A binder for this site on an HTH-like domain-containing protein from Eubacteriales faces a mixed chemical problem: helices set small hydrophobic patches among charged side chains, while a nearby stretch rich in proline and glycine exposes polar backbone. The binder is a nanobody, and both chains are numbered sequentially.

Target: MDGKTLAGILREKYQGASRNEAACQVHLFGIQYAEVLRECSWPLREIVKESGIGMGYLSEVNKGIKLARYVQLKEEIAPGDAPTQNGKL

Starting nanobody: QVKLQQSGGGLVQPGGSLRLSCAASESLRNVIKAGWYRQAPGNQRELVATITVAGDTNYADSVKGRFTISRDNAKNTVYLQMNNLEPGDTAVYYCNLEYLGVRGKRYDYWGQGTQVTVSS

Predicted complex (target, then binder):
Amino acid sequence: MDGKTLAGILREKYQGASRNEAACQVHLFGIQYAEVLRECSWPLREIVKESGIGMGYLSEVNKGIKLARYVQLKEEIAPGDAPTQNGKL
Amino acid sequence: QVKLQQSGGGLVQPGGSLRLSCAASESLRNVIKAGWYRQAPGNQRELVATITVAGDTNYADSVKGRFTISRDNAKNTVYLQMNNLEPGDTAVYYCNLEYLGVRGKRYDYWGQGTQVTVSS
Repeated sequence: MDGKTLAGILREKYQGASRNEAACQVHLFGIQYAEVLRECSWPLREIVKESGIGMGYLSEVNKGIKLARYVQLKEEIAPGDAPTQNGKL
Repeated sequence: QVKLQQSGGGLVQPGGSLRLSCAASESLRNVIKAGWYRQAPGNQRELVATITVAGDTNYADSVKGRFTISRDNAKNTVYLQMNNLEPGDTAVYYCNLEYLGVRGKRYDYWGQGTQVTVSS
């Protein structure tokens, strides 16, 4: 997963957040994609910079990444965790 | 389940325009790539256009300069604007959304298809 794609996801989670939930969505980004972010060739700082959400959120993403070692999301985001019947059996 | 509702197809004369819509039942915030594919009778499904969450677009050579893919995250909708339509564009068009789940697992969701017919 390239850093530009991850920055795009971070931006969308931030911009799509309900009022007063932006930091929550940034934490969820870190929790949800901690392993993907660890394997990314981009430094996390560059991902946050490219996302345009503000560098003050770098620490919030890091908190999410650290939390990923200790928490699980209640459900995965898409109801389609089961294999789809179209093209990916 | 994520459900994709397509609209906007129909019959059009050569040179005409249509805009296809693909509305998702869930937020697009975890969609890393959206695409439009088409399938004419007797043929395999082919890629028409893709757009990534970063805004990068890719088009089949046959539609470059005539078709434009876009996404509107506020409306949870992906569009295909089709201009200067030709009889060779006649097909069933399918939208696809690729979601990125936990641990980087990818999931594909497909729309029901919409018929586009270009006839003189």

All structures and effects on binding are a model's predictions, not measurements. Initially, CDR1 meets target T5, I9, K13 and Y33, CDR2 lies along K4 to I9, and CDR3 reaches Y33 and the segment from E76 to D81.

## Trial 1: positions 54, 56 and 101

A to L at position 54, D to N at position 56 and G to T at position 101 leave a large predicted advantage with the starting design. Binder A54 originally rests against target K4, D56 forms a salt bridge with that lysine, and G101 grazes target Q32 and Y33. The variant cannot be placed reliably, so the cause is unresolved.

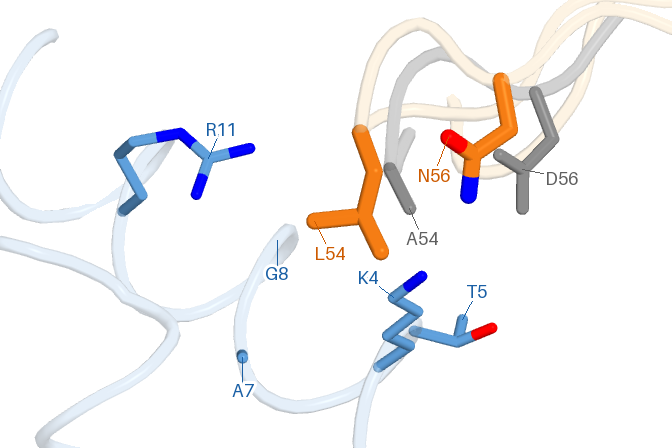
A to L at position 54 and D to N at position 56 near target K4 and R11, with old side chains gray, new ones orange and target residues blue. Each close-up shows one of several predicted models, with close polar atoms joined by dashes; the text follows the consensus of the predictions, so the two can differ.

## Trial 2: position 53

V to I at position 53 is predicted to impair binding. The valine sits against target T5, G8 and I9, whereas the variant has no dependable pose. The extra carbon may be hard to accommodate in this particular background.

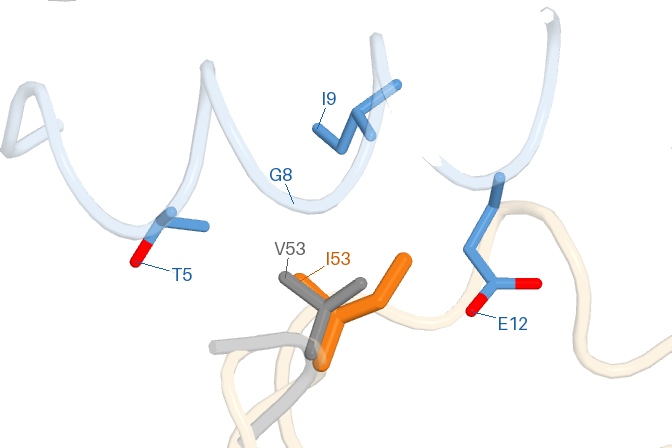
V to I at position 53, with target T5, G8, I9 and E12.

## Trial 3: position 54

For A to N at position 54, computed affinity improves greatly, and the mutation is kept. Like alanine, asparagine lies against target K4, but it also hydrogen bonds to the K4 backbone and to R11. A short amide that satisfies these polar groups probably explains the gain.

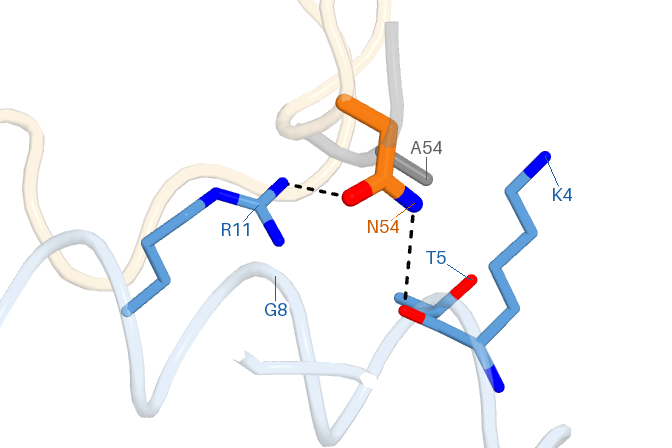
A to N at position 54, with target K4 and R11.

## Trial 4: positions 30 and 104

Compared with the running best, the binder carrying N to D at position 30 and G to S at position 104 loses predicted affinity. Aspartate turns a hydrogen bond with target K13 into a salt bridge and still bonds to Y33. Serine brushes target V36, as glycine does, and also E39, and the pose shifts. The ion pair may not repay the cost of desolvating aspartate, although either mutation could be responsible.

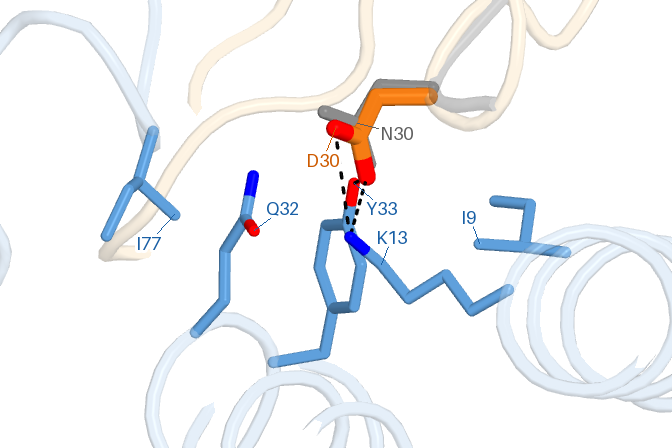
N to D at position 30, with target K13 and Y33.

## Trial 5: positions 28 and 30

With L to I at position 28 and N to M at position 30, the variant is expected to bind better and becomes the running best. Binder residue 28 makes no lasting contact in either form. Methionine exchanges hydrogen bonds to target K13 and Y33 for packing against I9, K13 and Y33, suggesting that this patch welcomes a nonpolar partner. In the shifted pose, binder R29 pairs with target E12, and binder R103 bonds to target Q32 backbone to backbone.

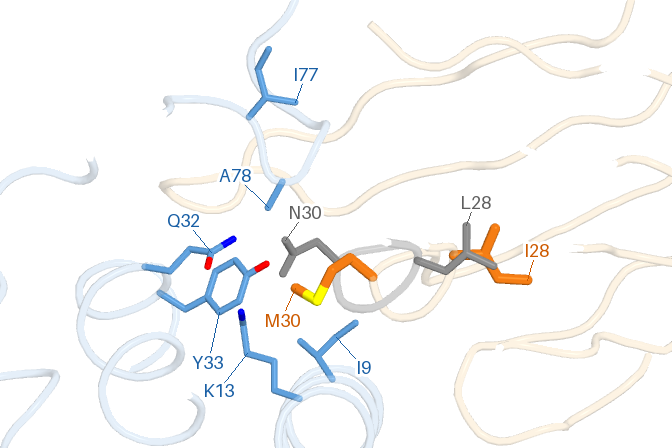
N to M at position 30 and L to I at position 28, with target I9, K13 and Y33.

## Trial 6: position 102

Set against the running best, V to R at position 102 gives roughly a tie in modelled binding and is not retained. Valine touches target L73 and E76; arginine instead lies against Q32 and D81, with a backbone hydrogen bond to D81. Binder L100 gains target I9 while binder R103 loses its bond to Q32, so the changes may cancel.

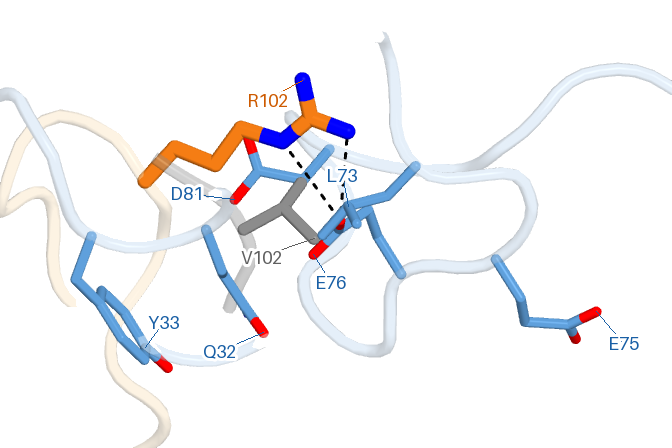
V to R at position 102, with target Q32, L73, E76 and D81.

## Trial 7: positions 54 and 56

N to Q at position 54 with D to G at position 56 severely impairs predicted binding, and no credible pose emerges. Glutamine's longer reach may spoil asparagine's bonds to target K4 and R11, while glycine cannot form the salt bridge to K4.

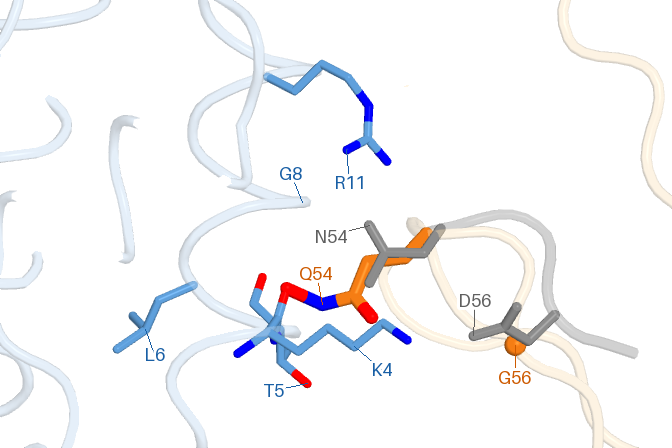
N to Q at position 54 and D to G at position 56, with target K4 and R11.

## Trial 8: positions 30, 53 and 102

For M to T at position 30, V to I at position 53 and V to R at position 102, computed affinity improves, and all are carried forward. In a shifted pose, threonine holds target I9 and K13 but releases Y33. Isoleucine keeps target G8 and I9, trades T5 for E12 and adds a backbone hydrogen bond to R11. Arginine repeats its trial 6 contacts and now forms a salt bridge with target D81. Neither of the last two mutations helps alone in earlier designs, so their value seems to depend on context.

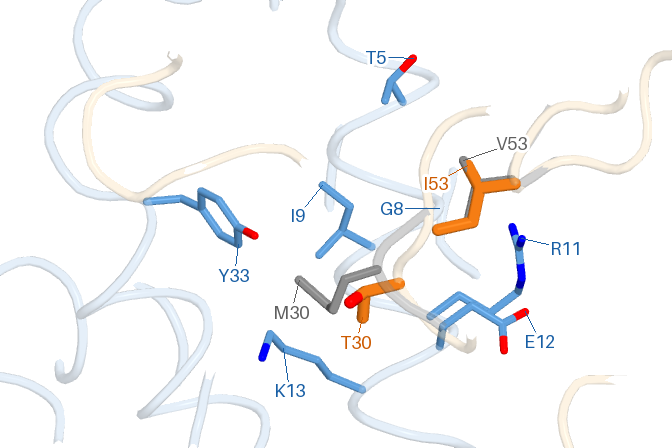
V to I at position 53 and M to T at position 30, with target I9, R11, E12 and K13.

## Trial 9: positions 32 and 104

The binder carrying I to H at position 32 and G to M at position 104 shows a large loss of predicted affinity. Isoleucine spans target T5 and I9, but histidine reaches only T5. Methionine settles against target V36, while the displaced binder loses contacts with E12 and K13. A polar ring may be poor cover for I9, though its effect is not isolated.

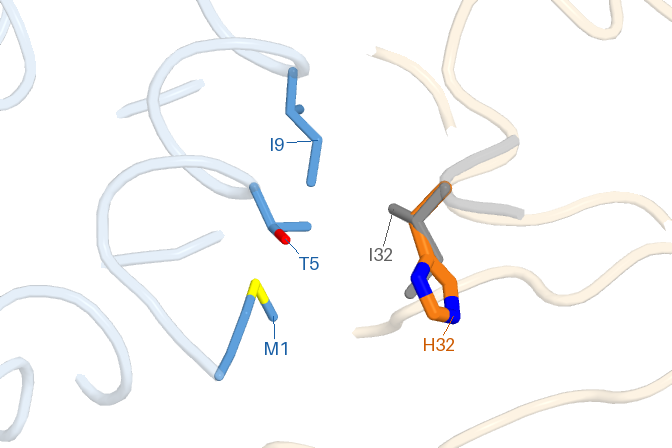
I to H at position 32, with target T5 and I9.

## Trial 10: positions 32 and 56

With I to P at position 32 and D to S at position 56, the variant is expected to bind far worse than the running best. Proline keeps target T5 but loses I9, and serine gives up the K4 salt bridge. The pose shifts, and binder I53 loses its bond to target R11. Uncovering I9 is again a plausible contributor.

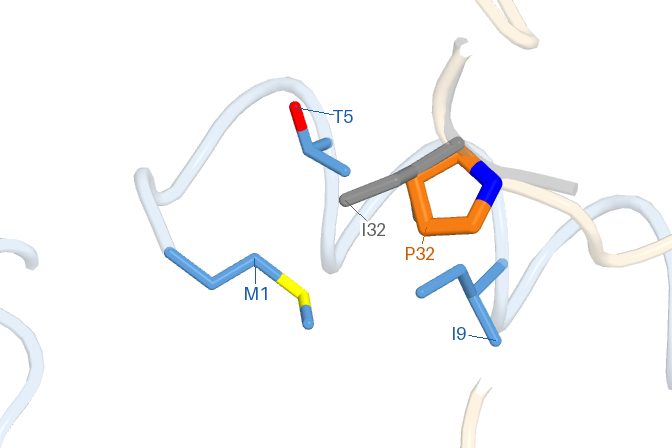
I to P at position 32, with target T5 and I9.

## Trial 11: positions 30, 54 and 99

T to I at position 30, N to K at position 54 and Y to L at position 99 leave the running best far ahead in predicted binding. The original residues meet target I9 and K13, K4 and R11, and (lightly) P79, respectively. Without a trustworthy pose, repulsion of the new lysine by K4 and R11 remains a conjecture.

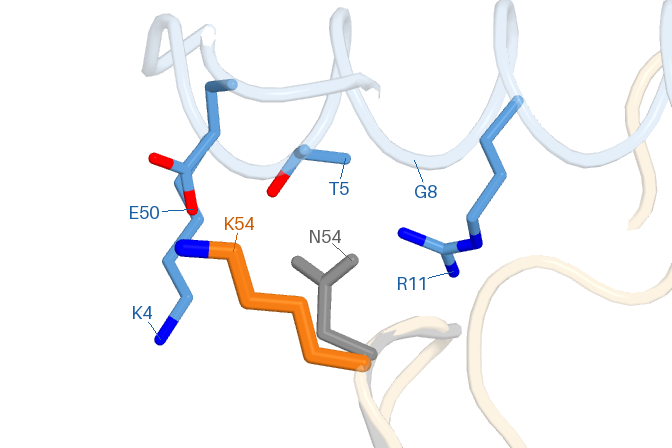
N to K at position 54, laid onto the earlier pose, with target K4 and R11.

## Trial 12: position 109

Y to R at position 109 sharply weakens modelled binding. Tyrosine only skims target P79, G80 and A82, and arginine finds no stable partner. Yet the pose moves, and binder T30, L100 and R102 all lose interactions. The ring may help position CDR3, a role its light contacts would not reveal.

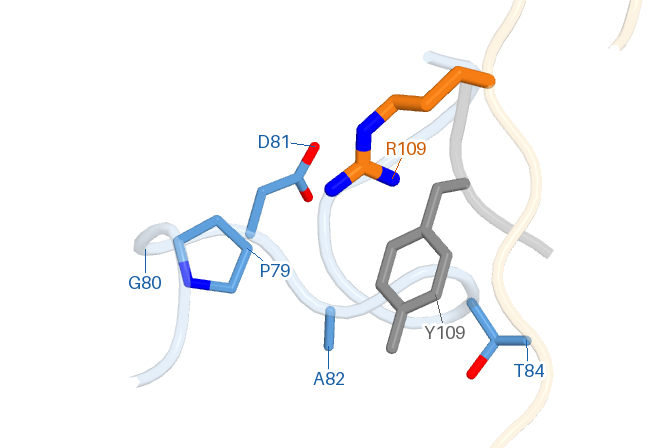
Y to R at position 109, with target P79, G80 and A82.

## Trial 13: position 53

For I to A at position 53, computed affinity declines steeply, and the binder's placement becomes uncertain. Isoleucine covers target G8, I9 and E12. Because glycine leaves a hollow on a helix face, alanine is probably too short to fill the space.

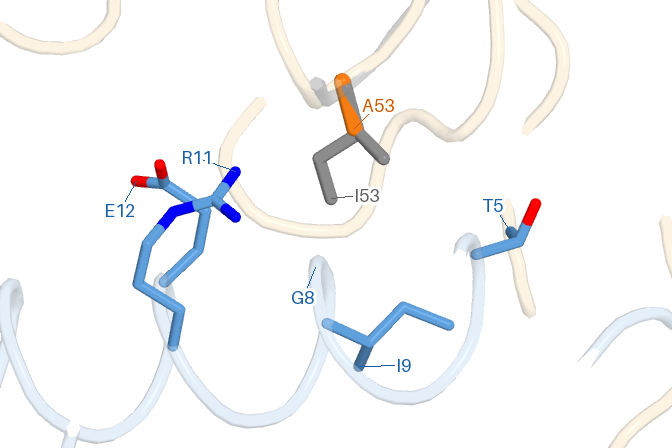
I to A at position 53, laid onto the earlier pose, with target G8, I9 and E12.

## Trial 14: positions 103, 104 and 108

The binder carrying R to N at position 103, G to W at position 104 and D to R at position 108 has far lower predicted affinity than the running best. Residue 103 abandons a salt bridge with target E35 to touch E76, residue 104 moves from target V36 to K13, and the previously free residue 108 grazes target N86 and G87. Binder T30, N73 and L100 lose contacts, suggesting that the altered loop unseats the wider interface.

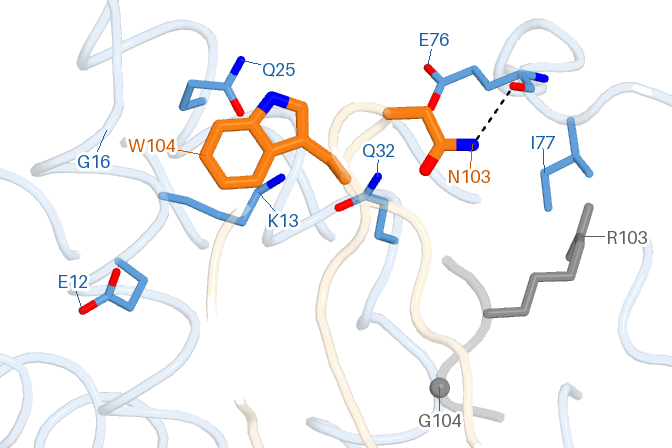
G to W at position 104 and R to N at position 103, with the old binder laid onto the new pose near target K13 and E76.

## Trial 15: positions 53, 56 and 109

With I to M at position 53, D to W at position 56 and Y to S at position 109, the variant is expected to bind far worse. It lacks the branched side chain over target G8, the charge facing K4 and the ring near P79. No reliable pose is available to separate these effects.

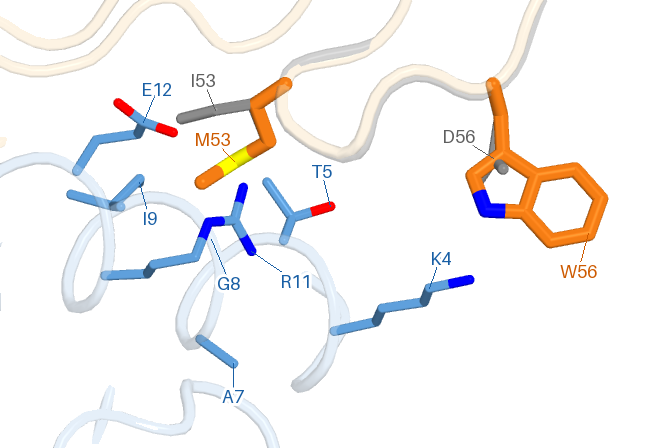
I to M at position 53 and D to W at position 56, laid onto the earlier pose, with target K4, G8 and I9.

## Trial 16: positions 54, 56 and 107

N to I at position 54, D to E at position 56 and Y to E at position 107 give the running best a wide predicted advantage. The binder docks differently, with isoleucine on target T5, G8, I9 and E12 in place of asparagine's bonds to K4 and R11. Binder E56 leaves K4, bonds to target T5 and approaches the like charge of D2, while residue 107 loses target A82. Removing the amide may free CDR2 to slip.

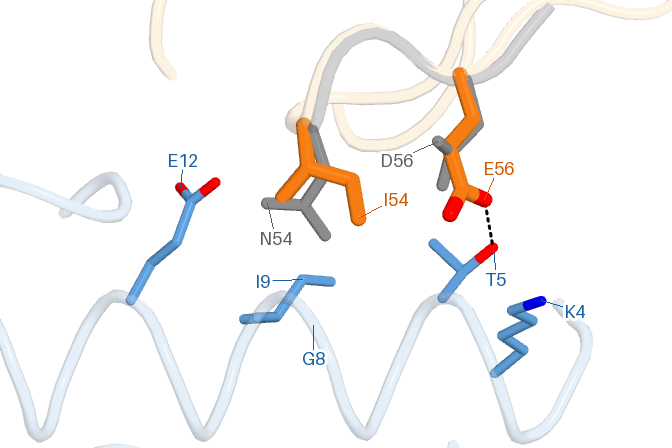
N to I at position 54 and D to E at position 56, with the old binder laid onto the new pose near target K4, T5 and I9.

## Trial 17: position 101

G to L at position 101 impairs predicted binding. Glycine lightly meets target Y33 and D81, whereas leucine leans on I77. The pose adjusts, binder T30 leaves target K13, and binder R102 loses its backbone bond to D81. The added bulk seems to cost more than it supplies.

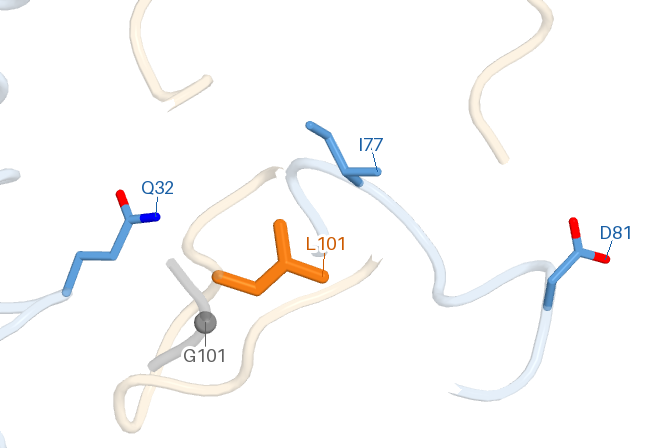
G to L at position 101, with target Q32, I77 and D81.

## Trial 18: position 108

For D to E at position 108, computed affinity is essentially unchanged, and the running best stands. Neither acid engages the target steadily, which fits this result, although binder Y107 gains a hydrogen bond to the backbone of target G80.

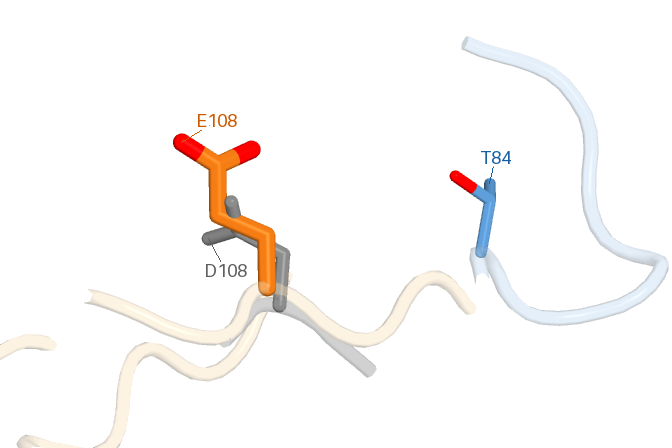
D to E at position 108, with target T84.

## Trial 19: positions 32 and 107

The binder carrying I to V at position 32 and Y to R at position 107 gains predicted affinity and becomes the running best. Valine preserves the packing on target T5 and I9. Where tyrosine rests on target A82, arginine lies along G80 and T84 and hydrogen bonds to the backbone of A82 and P83. Binder V2 and Y109 close onto target P79, while the salt bridges from binder D56 and R103 disappear. Arginine's fit to exposed carbonyls is a likely contributor, but neither mutation is tested alone.

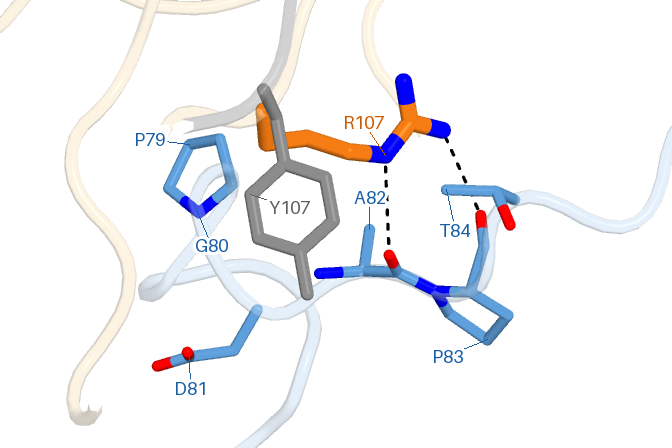
Y to R at position 107, with target G80, A82, P83 and T84.

## The resulting interface

The overall best design is that of trial 19, predicted to bind far better than the start. It carries I28, T30, V32, I53, N54, R102 and R107.

Final nanobody: QVKLQQSGGGLVQPGGSLRLSCAASESIRTVVKAGWYRQAPGNQRELVATITINGDTNYADSVKGRFTISRDNAKNTVYLQMNNLEPGDTAVYYCNLEYLGRRGKRRDYWGQGTQVTVSS

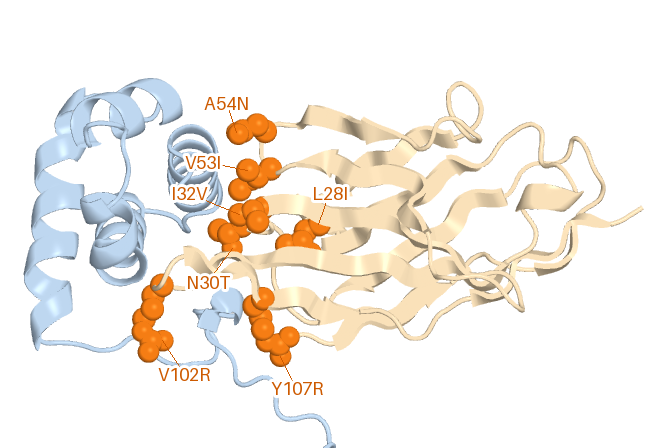
The final complex, with the target pale blue, the binder pale orange and side chains that differ from the start as orange spheres.

Along the target helix from K4 to K13, the predictions favor compact packing bordered by polar bonds. Binder position 32 suits valine or isoleucine over target T5 and I9, position 53 a branched aliphatic residue over G8, and position 30 threonine or methionine against I9 and K13. Asparagine at position 54, bonding to target K4 and R11, is the clearest single gain. Binder R29 and N73 engage target E12.

In CDR3, the predictions favor L100 against target I9 and Y33, R102 paired with target D81, R107 along the target's loop backbone and Y109 beside target P79. They disfavor alanine at binder position 53, leucine at 101 and arginine at 109. Less certainly, since these mutations come only in combinations, they argue against histidine or proline at 32, aspartate at 30 and replacing binder N54 or G104.